Q: The target is a DUF2829 domain-containing protein from Negativicutes: MELKEGLLGFDTAIQLLKDDCKVTREKWVEQGKFIVYQKGYPKGIPCNKNTAEAWGLNEGDLFICNPYLQVRNEDGSHSMYSPSSDDVLAEDWCLYLTDDELAFNGLI

The starting nanobody, numbered sequentially along its chain, is: QVQLVETGGGLVQPGGSLRLSCTASGFSRSEGVNTWYRQAPGKQRELVAVIITFFGKTNYTDSVRGRFTISRDNTKNMVYLQMNSLKPEDTAVYYCNVASSDSWGQGTQVTVSS

A model of the two together, with the target as the first chain:
Amino acid sequence: MELKEGLLGFDTAIQLLKDDCKVTREKWVEQGKFIVYQKGYPKGIPCNKNTAEAWGLNEGDLFICNPYLQVRNEDGSHSMYSPSSDDVLAEDWCLYLTDDELAFNGLI
Amino acid sequence: QVQLVETGGGLVQPGGSLRLSCTASGFSRSEGVNTWYRQAPGKQRELVAVIITFFGKTNYTDSVRGRFTISRDNTKNMVYLQMNSLKPEDTAVYYCNVASSDSWGQGTQVTVSS
């Protein structure tokens, strides 16, 4: 697959996210940064101690979580992803491939 | 959570054929990257075949090119590896992966022996 053939607009990246794919931007590849769709827990999940303390709940109380986008940052941490206008208008979106998959396909 | 189950392995003579199947459960649509790996005793797990379903693109390691075919059945949400012209060096436990998951199944044993 040629690199330019895998570059996408944000609309296609969103479609891929909803299909449980990981997506990145070409400019993020060296950072190891990518986005996932977190479907959430619309019927609730038992909250852990940290969640219970933050919200004044008891451990084990059901905690409803709506869907959202999550980013894996360069340092391996995870946070909520809110796209900037540059992200929305970008045309360098692509599937996130692991280093092994990149090497296997001759992209690195 | 995605759970992976590989099936279709077995004992086969050199030159024979097998078709491996990968079932992913847990609401994953395997539209992104689907892979087959294999691991022979005492060796590292190696990537054998890749399909990027959204783009209809495939790739293979050199030792299996022309003999193995990776495919996906969207209706059944299944990924296959058709293995033809099997050789003793293809003997390994075969593992699938979907959407570049960190989760692995138990694999399916393929043994090619005369």
């Amino acid at each position: 697959m040629e690199l330019k053939e895998g570059l996408l607009g944000f609309d296609t990246a969103i479609q891929l996210l909803k299909d449980d794919c990981k997506v990145t931007r070409e400019k993020w590849v060296e950072q190891g940064k990518f986005i996932v769709y977190q479907k959430g827990y619309p019927k609730g999940i038992p909250c852990n101690k940290n969640t219970a303390e933050a919200w004044g709940l008891n451990e084990g109380d059901l905690f409803i979580c709506n869907p959202y986008l999550q980013v894996r940052n360069e340092d391996g941490s995870h946070s909520m992803y809110s796209p900037s206008s540059d992200d929305v208008l970008a045309e360098d979106w692509c599937l996130y491939l692991t280093d092994d998959e990149l090497a296997f396909n001759g992209l690195i | 959570q995605v759970q992976l189950v590989e099936t279709g392995g077995g004992l086969v003579q050199p030159g024979g054929s097998l078709r491996l199947s990968c079932t992913a459960s847990g609401f994953s649509r395997s539209e992104g990257v689907n892979t087959w790996y294999r691991q022979a005793p005492g060796k590292q797990r190696e990537l054998v075949a890749v399909i990027i379903t959204f783009f209809g693109k495939t790739n293979y390691t050199d030792s299996v090119r022309g003999r193995f075919t990776i495919s996906r059945d969207n209706t059944k949400n299944m990924v296959y590896l058709q293995m033809n012209s099997l050789k003793p060096e293809d003997t390994a436990v075969y593992y699938c992966n979907v959407a570049s998951s960190d989760s692995w199944g138990q694999g399916t044993q393929v043994t090619v022996s005369s």

A: Every structure here, and every gain, loss or lack of change in binding, is computed rather than measured.

Q: The first trial changes the binder's CDR1: arginine 29 to glycine and valine 33 to proline. Neither has known contacts, since the starting design has no reliable pose. Does this sacrifice binding strength?

A: Yes, predicted strength falls. The variant cannot be placed reliably either, so no contacts explain why. The starting design remains the parent sequence.

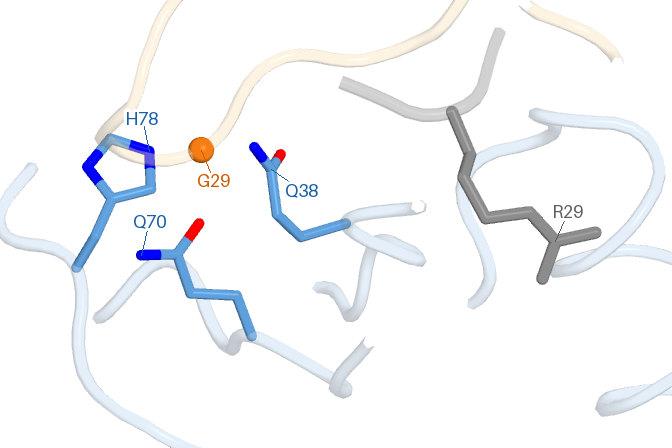
Arginine 29 to glycine with target Gln38, Gln70 and His78, showing the old side chain in gray, the new residue in orange and the target in blue. Here and below, any dashes link polar atoms that lie close in one sampled model; some don't hold up in repeat predictions, and the text doesn't count them.

Q: Should valine 50 to alanine, threonine 53 to proline and phenylalanine 54 to valine in CDR2, with alanine 99 to asparagine in CDR3, bind worse than that unplaced parent sequence?

A: No, it should bind far better, and it becomes the parent sequence. Ala50 packs against target Phe104, and Val54 against target Leu16. Asn99 hydrogen-bonds to the backbone of target Asp19 and Asp20 and touches Cys21, while Pro53 has no stable contact. Smaller nonpolar groups and a polar anchor may help the loops fit, but no replacement earns credit alone.

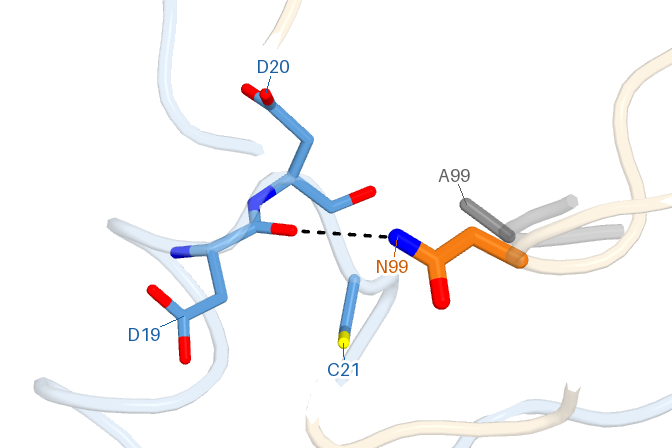
Alanine 99 to asparagine with target Asp19, Asp20 and Cys21.

Q: Next come serine 28 to glutamine, arginine 29 to phenylalanine, valine 54 to alanine and phenylalanine 55 to threonine. The first two graze the target around Asp19, Val54 meets target Leu16, and Phe55 covers target Gly6, Leu8, Leu95 and Leu107. What happens to the strength of the complex?

A: It is predicted to weaken greatly, leaving no reliable pose. Reduced nonpolar cover over those leucines is one plausible cause.

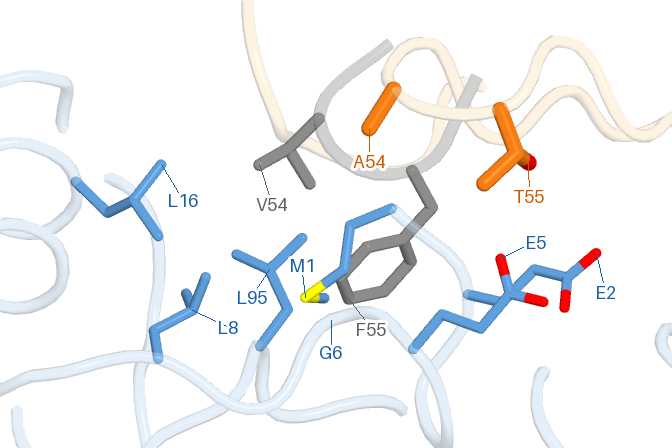
Phenylalanine 55 to threonine and valine 54 to alanine with target Gly6, Leu8, Leu16 and Leu95.

Q: Ser28 only brushes target Lys18, Asp19 and Asp20. Does serine 28 to glycine alone sacrifice strength?

A: Yes, predicted strength drops. The glycine backbone hydrogen-bonds to target Asp20, and binder Glu31 no longer crowds the like-charged target Asp19, but binder Phe27 loses its packing on Asp20. Serine may help hold CDR1 in shape.

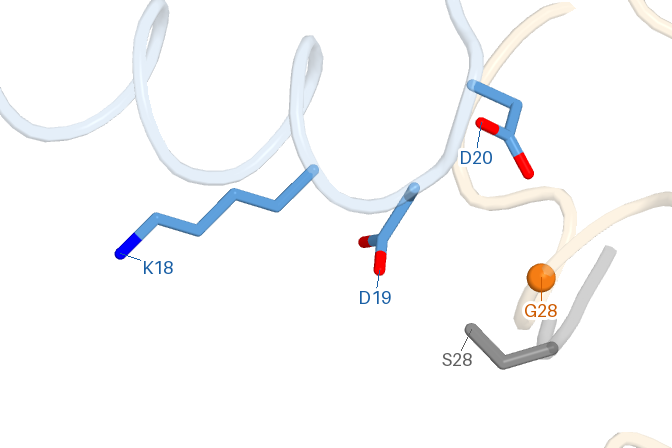
Serine 28 to glycine with target Lys18, Asp19 and Asp20.

Q: Ala50 rests on target Phe104, and Ile52 on target Asn105. Should alanine 50 to glycine with isoleucine 52 to glutamate bind worse than the parent sequence?

A: Yes, it should bind far worse, and no clear pose remains. Removing a methyl group and putting a charge at a packed position probably disturb the fit.

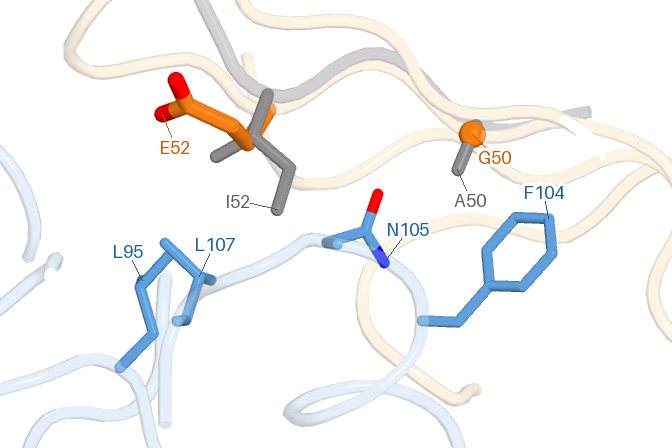
Isoleucine 52 to glutamate and alanine 50 to glycine with target Leu95, Phe104 and Asn105.

Q: Take glycine 32 to leucine, isoleucine 52 to leucine, phenylalanine 55 to methionine and lysine 57 to phenylalanine. Gly32 skims target Cys21 and Leu95, Ile52 and Phe55 pack as before, and Lys57 touches target Leu107 and forms a salt bridge with target Glu5. What do these do to the complex?

A: They weaken it sharply in the prediction, with no dependable pose. Crowding at position 32 or the missing lysine could be responsible.

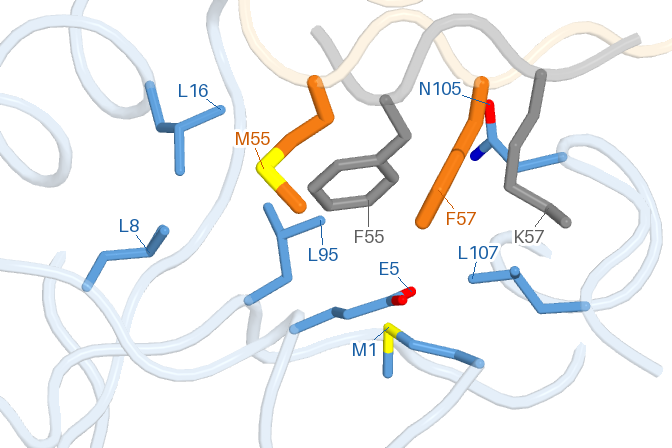
Phenylalanine 55 to methionine and lysine 57 to phenylalanine with target Glu5, Leu8, Leu95 and Leu107.

Q: Ser28 and Glu31 both lie near target Asp19. Does serine 28 to threonine with glutamate 31 to lysine sacrifice strength?

A: Yes, modelled strength declines. Thr28 grazes target Lys18 and Asp19, and the backbones of binder residues 29 to 31 gain hydrogen bonds to Asp19. These contacts look favorable and do not explain the loss.

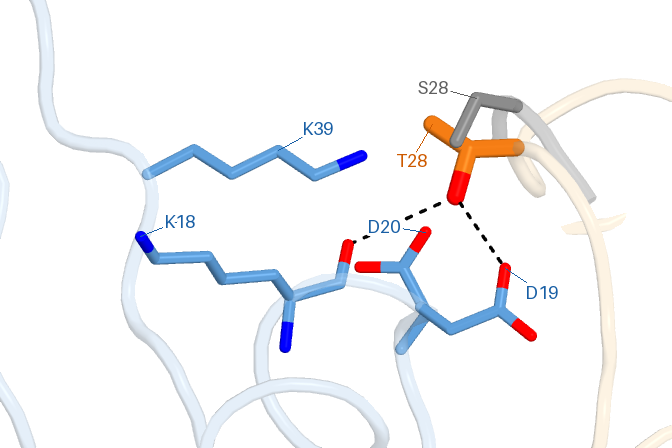
Serine 28 to threonine with target Lys18, Asp19 and Asp20.

Q: Ile52 meets target Asn105, and Phe55 the leucine patch. Should isoleucine 52 to phenylalanine with phenylalanine 55 to tyrosine bind worse?

A: Yes, it should bind worse than the parent sequence. Phe52 additionally reaches target Leu95 and Leu97, and Tyr55 hydrogen-bonds to Leu95's backbone. However, binder Lys57 leaves target Leu107, and binder Asn99 loses its bond to target Asp20. The added bulk may displace other anchors.

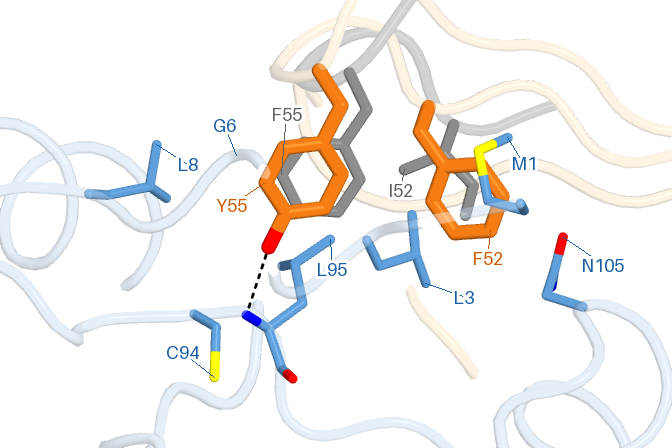
Phenylalanine 55 to tyrosine and isoleucine 52 to phenylalanine with target Leu8, Leu95 and Asn105.

Q: Now serine 28 to threonine and glutamate 31 to lysine, near target Asp19, join alanine 50 to valine, at target Phe104, and lysine 57 to leucine, at target Glu5 and Leu107. What does that do to the complex?

A: It is predicted to weaken. Val50 keeps Phe104, but Thr28 has no stable contact, Lys31 makes only light ones, and Leu57 trades the salt bridge for target Met1. Binder Ile52 and Phe55 also lose packing, suggesting that CDR2 sits less well.

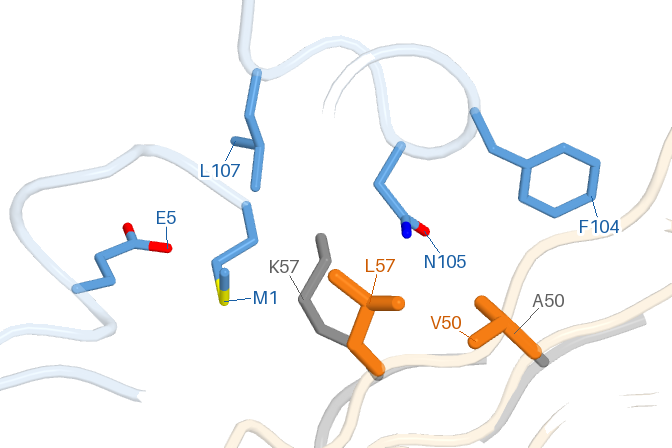
Lysine 57 to leucine and alanine 50 to valine with target Met1, Glu5 and Phe104.

Q: Consider phenylalanine 27 to leucine and serine 28 to arginine, by target Asp20, with valine 54 to lysine, on target Leu16, and asparagine 59 to arginine. Asn59 packs against target Phe104 and hydrogen-bonds to its backbone. Is strength sacrificed?

A: Yes, in the prediction. Leu27 keeps Asp20, Arg28 bonds to it through its backbone, and Lys54 adds a salt bridge to target Asp19. Arg59 packs against target Phe104 and Asn105 but lacks the hydrogen bond, a loss that may outweigh the gains.

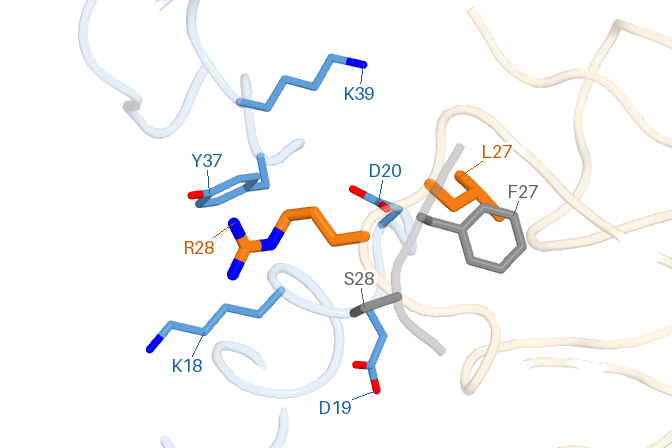
Serine 28 to arginine and phenylalanine 27 to leucine with target Lys18, Asp20 and Tyr37.

Q: Phe55 still covers target Gly6, Leu8, Leu95 and Leu107. Should phenylalanine 55 to leucine alone bind worse?

A: No, it should bind better, and it becomes the parent sequence. Leu55 keeps only Gly6 and Leu107, but binder Arg29 now packs against target Asp19, and binder Glu31 no longer crowds that acid. A smaller, still nonpolar side chain may let the loops settle better.

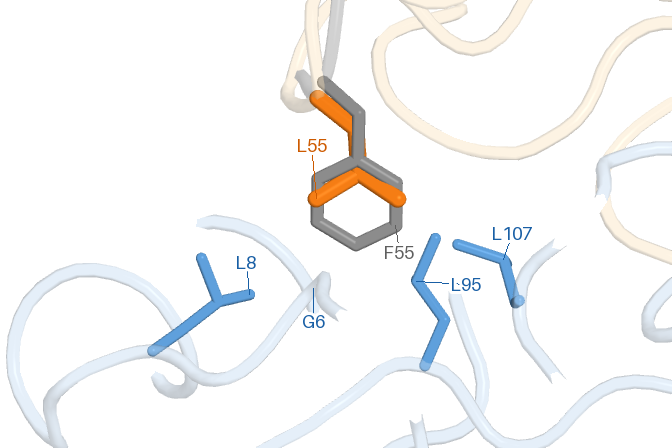
Phenylalanine 55 to leucine with target Gly6, Leu8, Leu95 and Leu107.

Q: Phe27 rests on target Asp20, and Asn99 bonds to the backbone of target Asp19 and Asp20. What do phenylalanine 27 to tyrosine and asparagine 99 to aspartate do to the complex?

A: They are predicted to weaken it greatly. Both new residues merely graze target Lys22, and binder Arg29 loses its salt bridge to Asp19. Aspartate lacks asparagine's side-chain hydrogen-bond donor and is probably repelled by the target's two acids, though Tyr27 may contribute too.

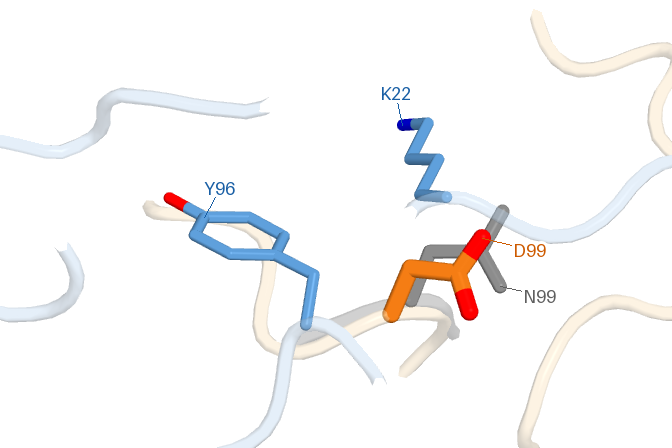
Asparagine 99 to aspartate with target Lys22 and Tyr96.

Q: Next are glycine 26 to asparagine, serine 28 to glutamate, arginine 29 to isoleucine and leucine 55 to threonine. The first three hold target Lys39, Lys18 and Asp19, respectively, through polar bonds, and Leu55 meets target Gly6 and Leu107. Is strength sacrificed?

A: Yes, predicted strength falls steeply, and the pose becomes uncertain. A more negative CDR1 probably suits the target's acids poorly, and threonine offers less nonpolar surface.

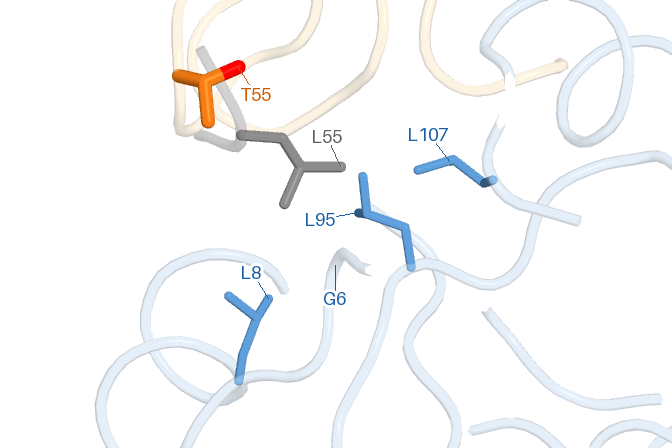
Leucine 55 to threonine with target Gly6, Leu8, Leu95 and Leu107.

Q: Glu31 brushes target Leu16 and Asp19, Ala50 and Asn59 hold target Phe104, and Ser100 hydrogen-bonds to target Glu101. Should glutamate 31 to aspartate, alanine 50 to glycine, asparagine 59 to tyrosine and serine 100 to asparagine together bind worse?

A: Yes, they should bind far worse, with no trustworthy pose. Altering two contacts with Phe104 at once is a possible cause.

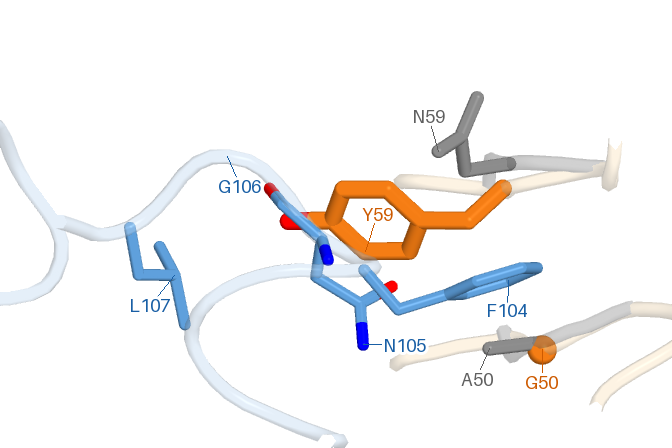
Asparagine 59 to tyrosine and alanine 50 to glycine with target Phe104 and Asn105.

Q: What do phenylalanine 27 to histidine, arginine 29 to isoleucine, valine 54 to tyrosine and serine 100 to proline do to the complex? The old residues meet target Asp20, Asp19, Leu16 and Glu101, respectively.

A: They weaken it greatly in the model. Tyr54 spreads over target Thr12, Gln15 and Leu16, but His27 and Ile29 have no lasting contacts. Pro100 packs against target Leu97 and Thr98 without serine's hydrogen bond. The extra packing apparently cannot replace the lost polar links.

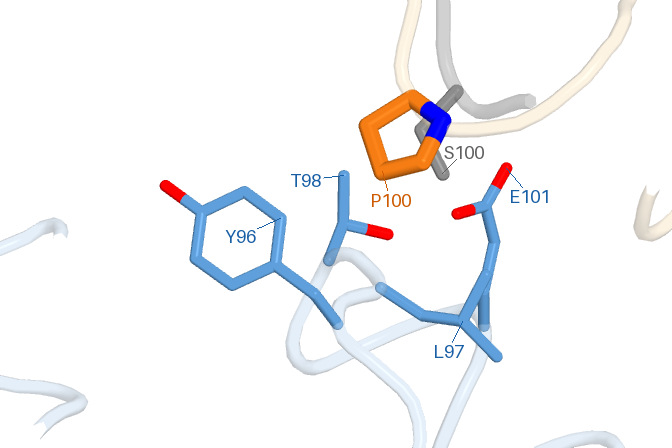
Serine 100 to proline with target Leu97, Thr98 and Glu101.

Q: Glu31 lightly touches target Leu16 and Asp19, and Ser101 has no stable contact. Does glutamate 31 to lysine with serine 101 to glutamate sacrifice strength?

A: No, predicted strength improves, and both replacements are kept. Lys31 forms a salt bridge with target Asp19, and binder Glu101 forms one with target Lys22. The pose shifts: binder Phe27 leaves target Asp20, and binder Arg29 pairs with it. Matching charges probably help, but Lys31 also appears in weaker variants and cannot be credited alone.

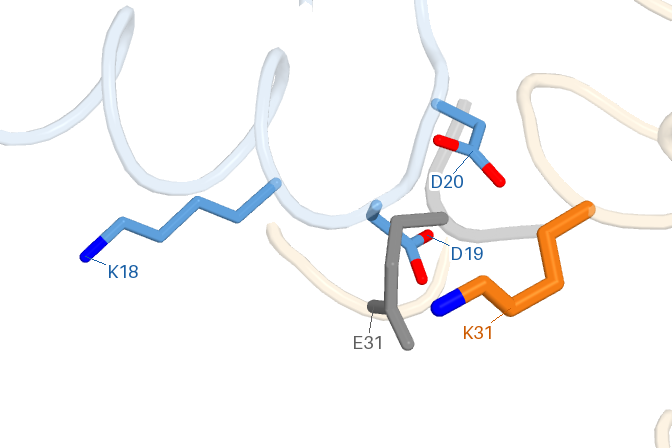
Glutamate 31 to lysine with target Lys18, Asp19 and Asp20.

Q: Which design is best overall?

A: That last variant, which has a confidently modelled interface and is predicted to bind far better than the start: QVQLVETGGGLVQPGGSLRLSCTASGFSRSKGVNTWYRQAPGKQRELVAAIIPVLGKTNYTDSVRGRFTISRDNTKNMVYLQMNSLKPEDTAVYYCNVNSEDSWGQGTQVTVSS

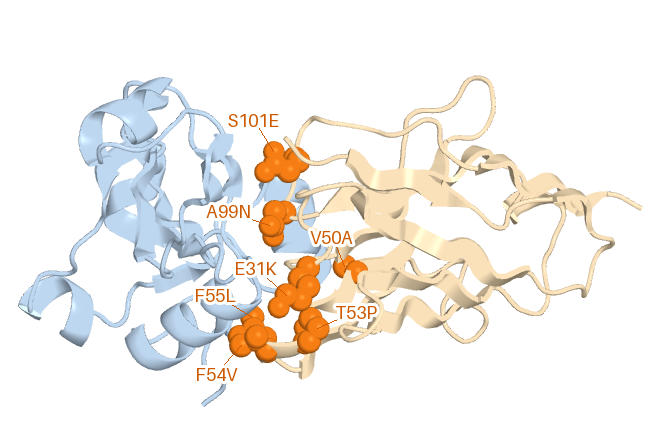
The final complex, with the target pale blue, the binder pale orange and side chains that differ from the start as orange spheres.

Q: What does this target want from a binder?

A: The predictions favor complementary charges around target Asp19, Asp20 and Lys22. Binder Arg29, Lys31 and framework Arg72 meet the acids, binder Glu101 meets the lysine, and neutral Asn99 bonds to the backbone.

They also favor modest nonpolar side chains: binder Ala50 and Leu47 on target Phe104, Val33 and Ile52 on target Leu95, and Val54 and Leu55 on target Leu16. Hydrogen bonds complete the interface, from binder Lys57 and Asn59 to the backbone of target Asn105 and Phe104, and from binder Tyr37 and Ser100 to target Glu101.

They disfavor replacing binder Ser28 or Arg29, glycine at 50, threonine or an aromatic ring at 55, and aspartate at 99. Only glycine at 28 and leucine at 55 are tested alone, so the other preferences are less certain.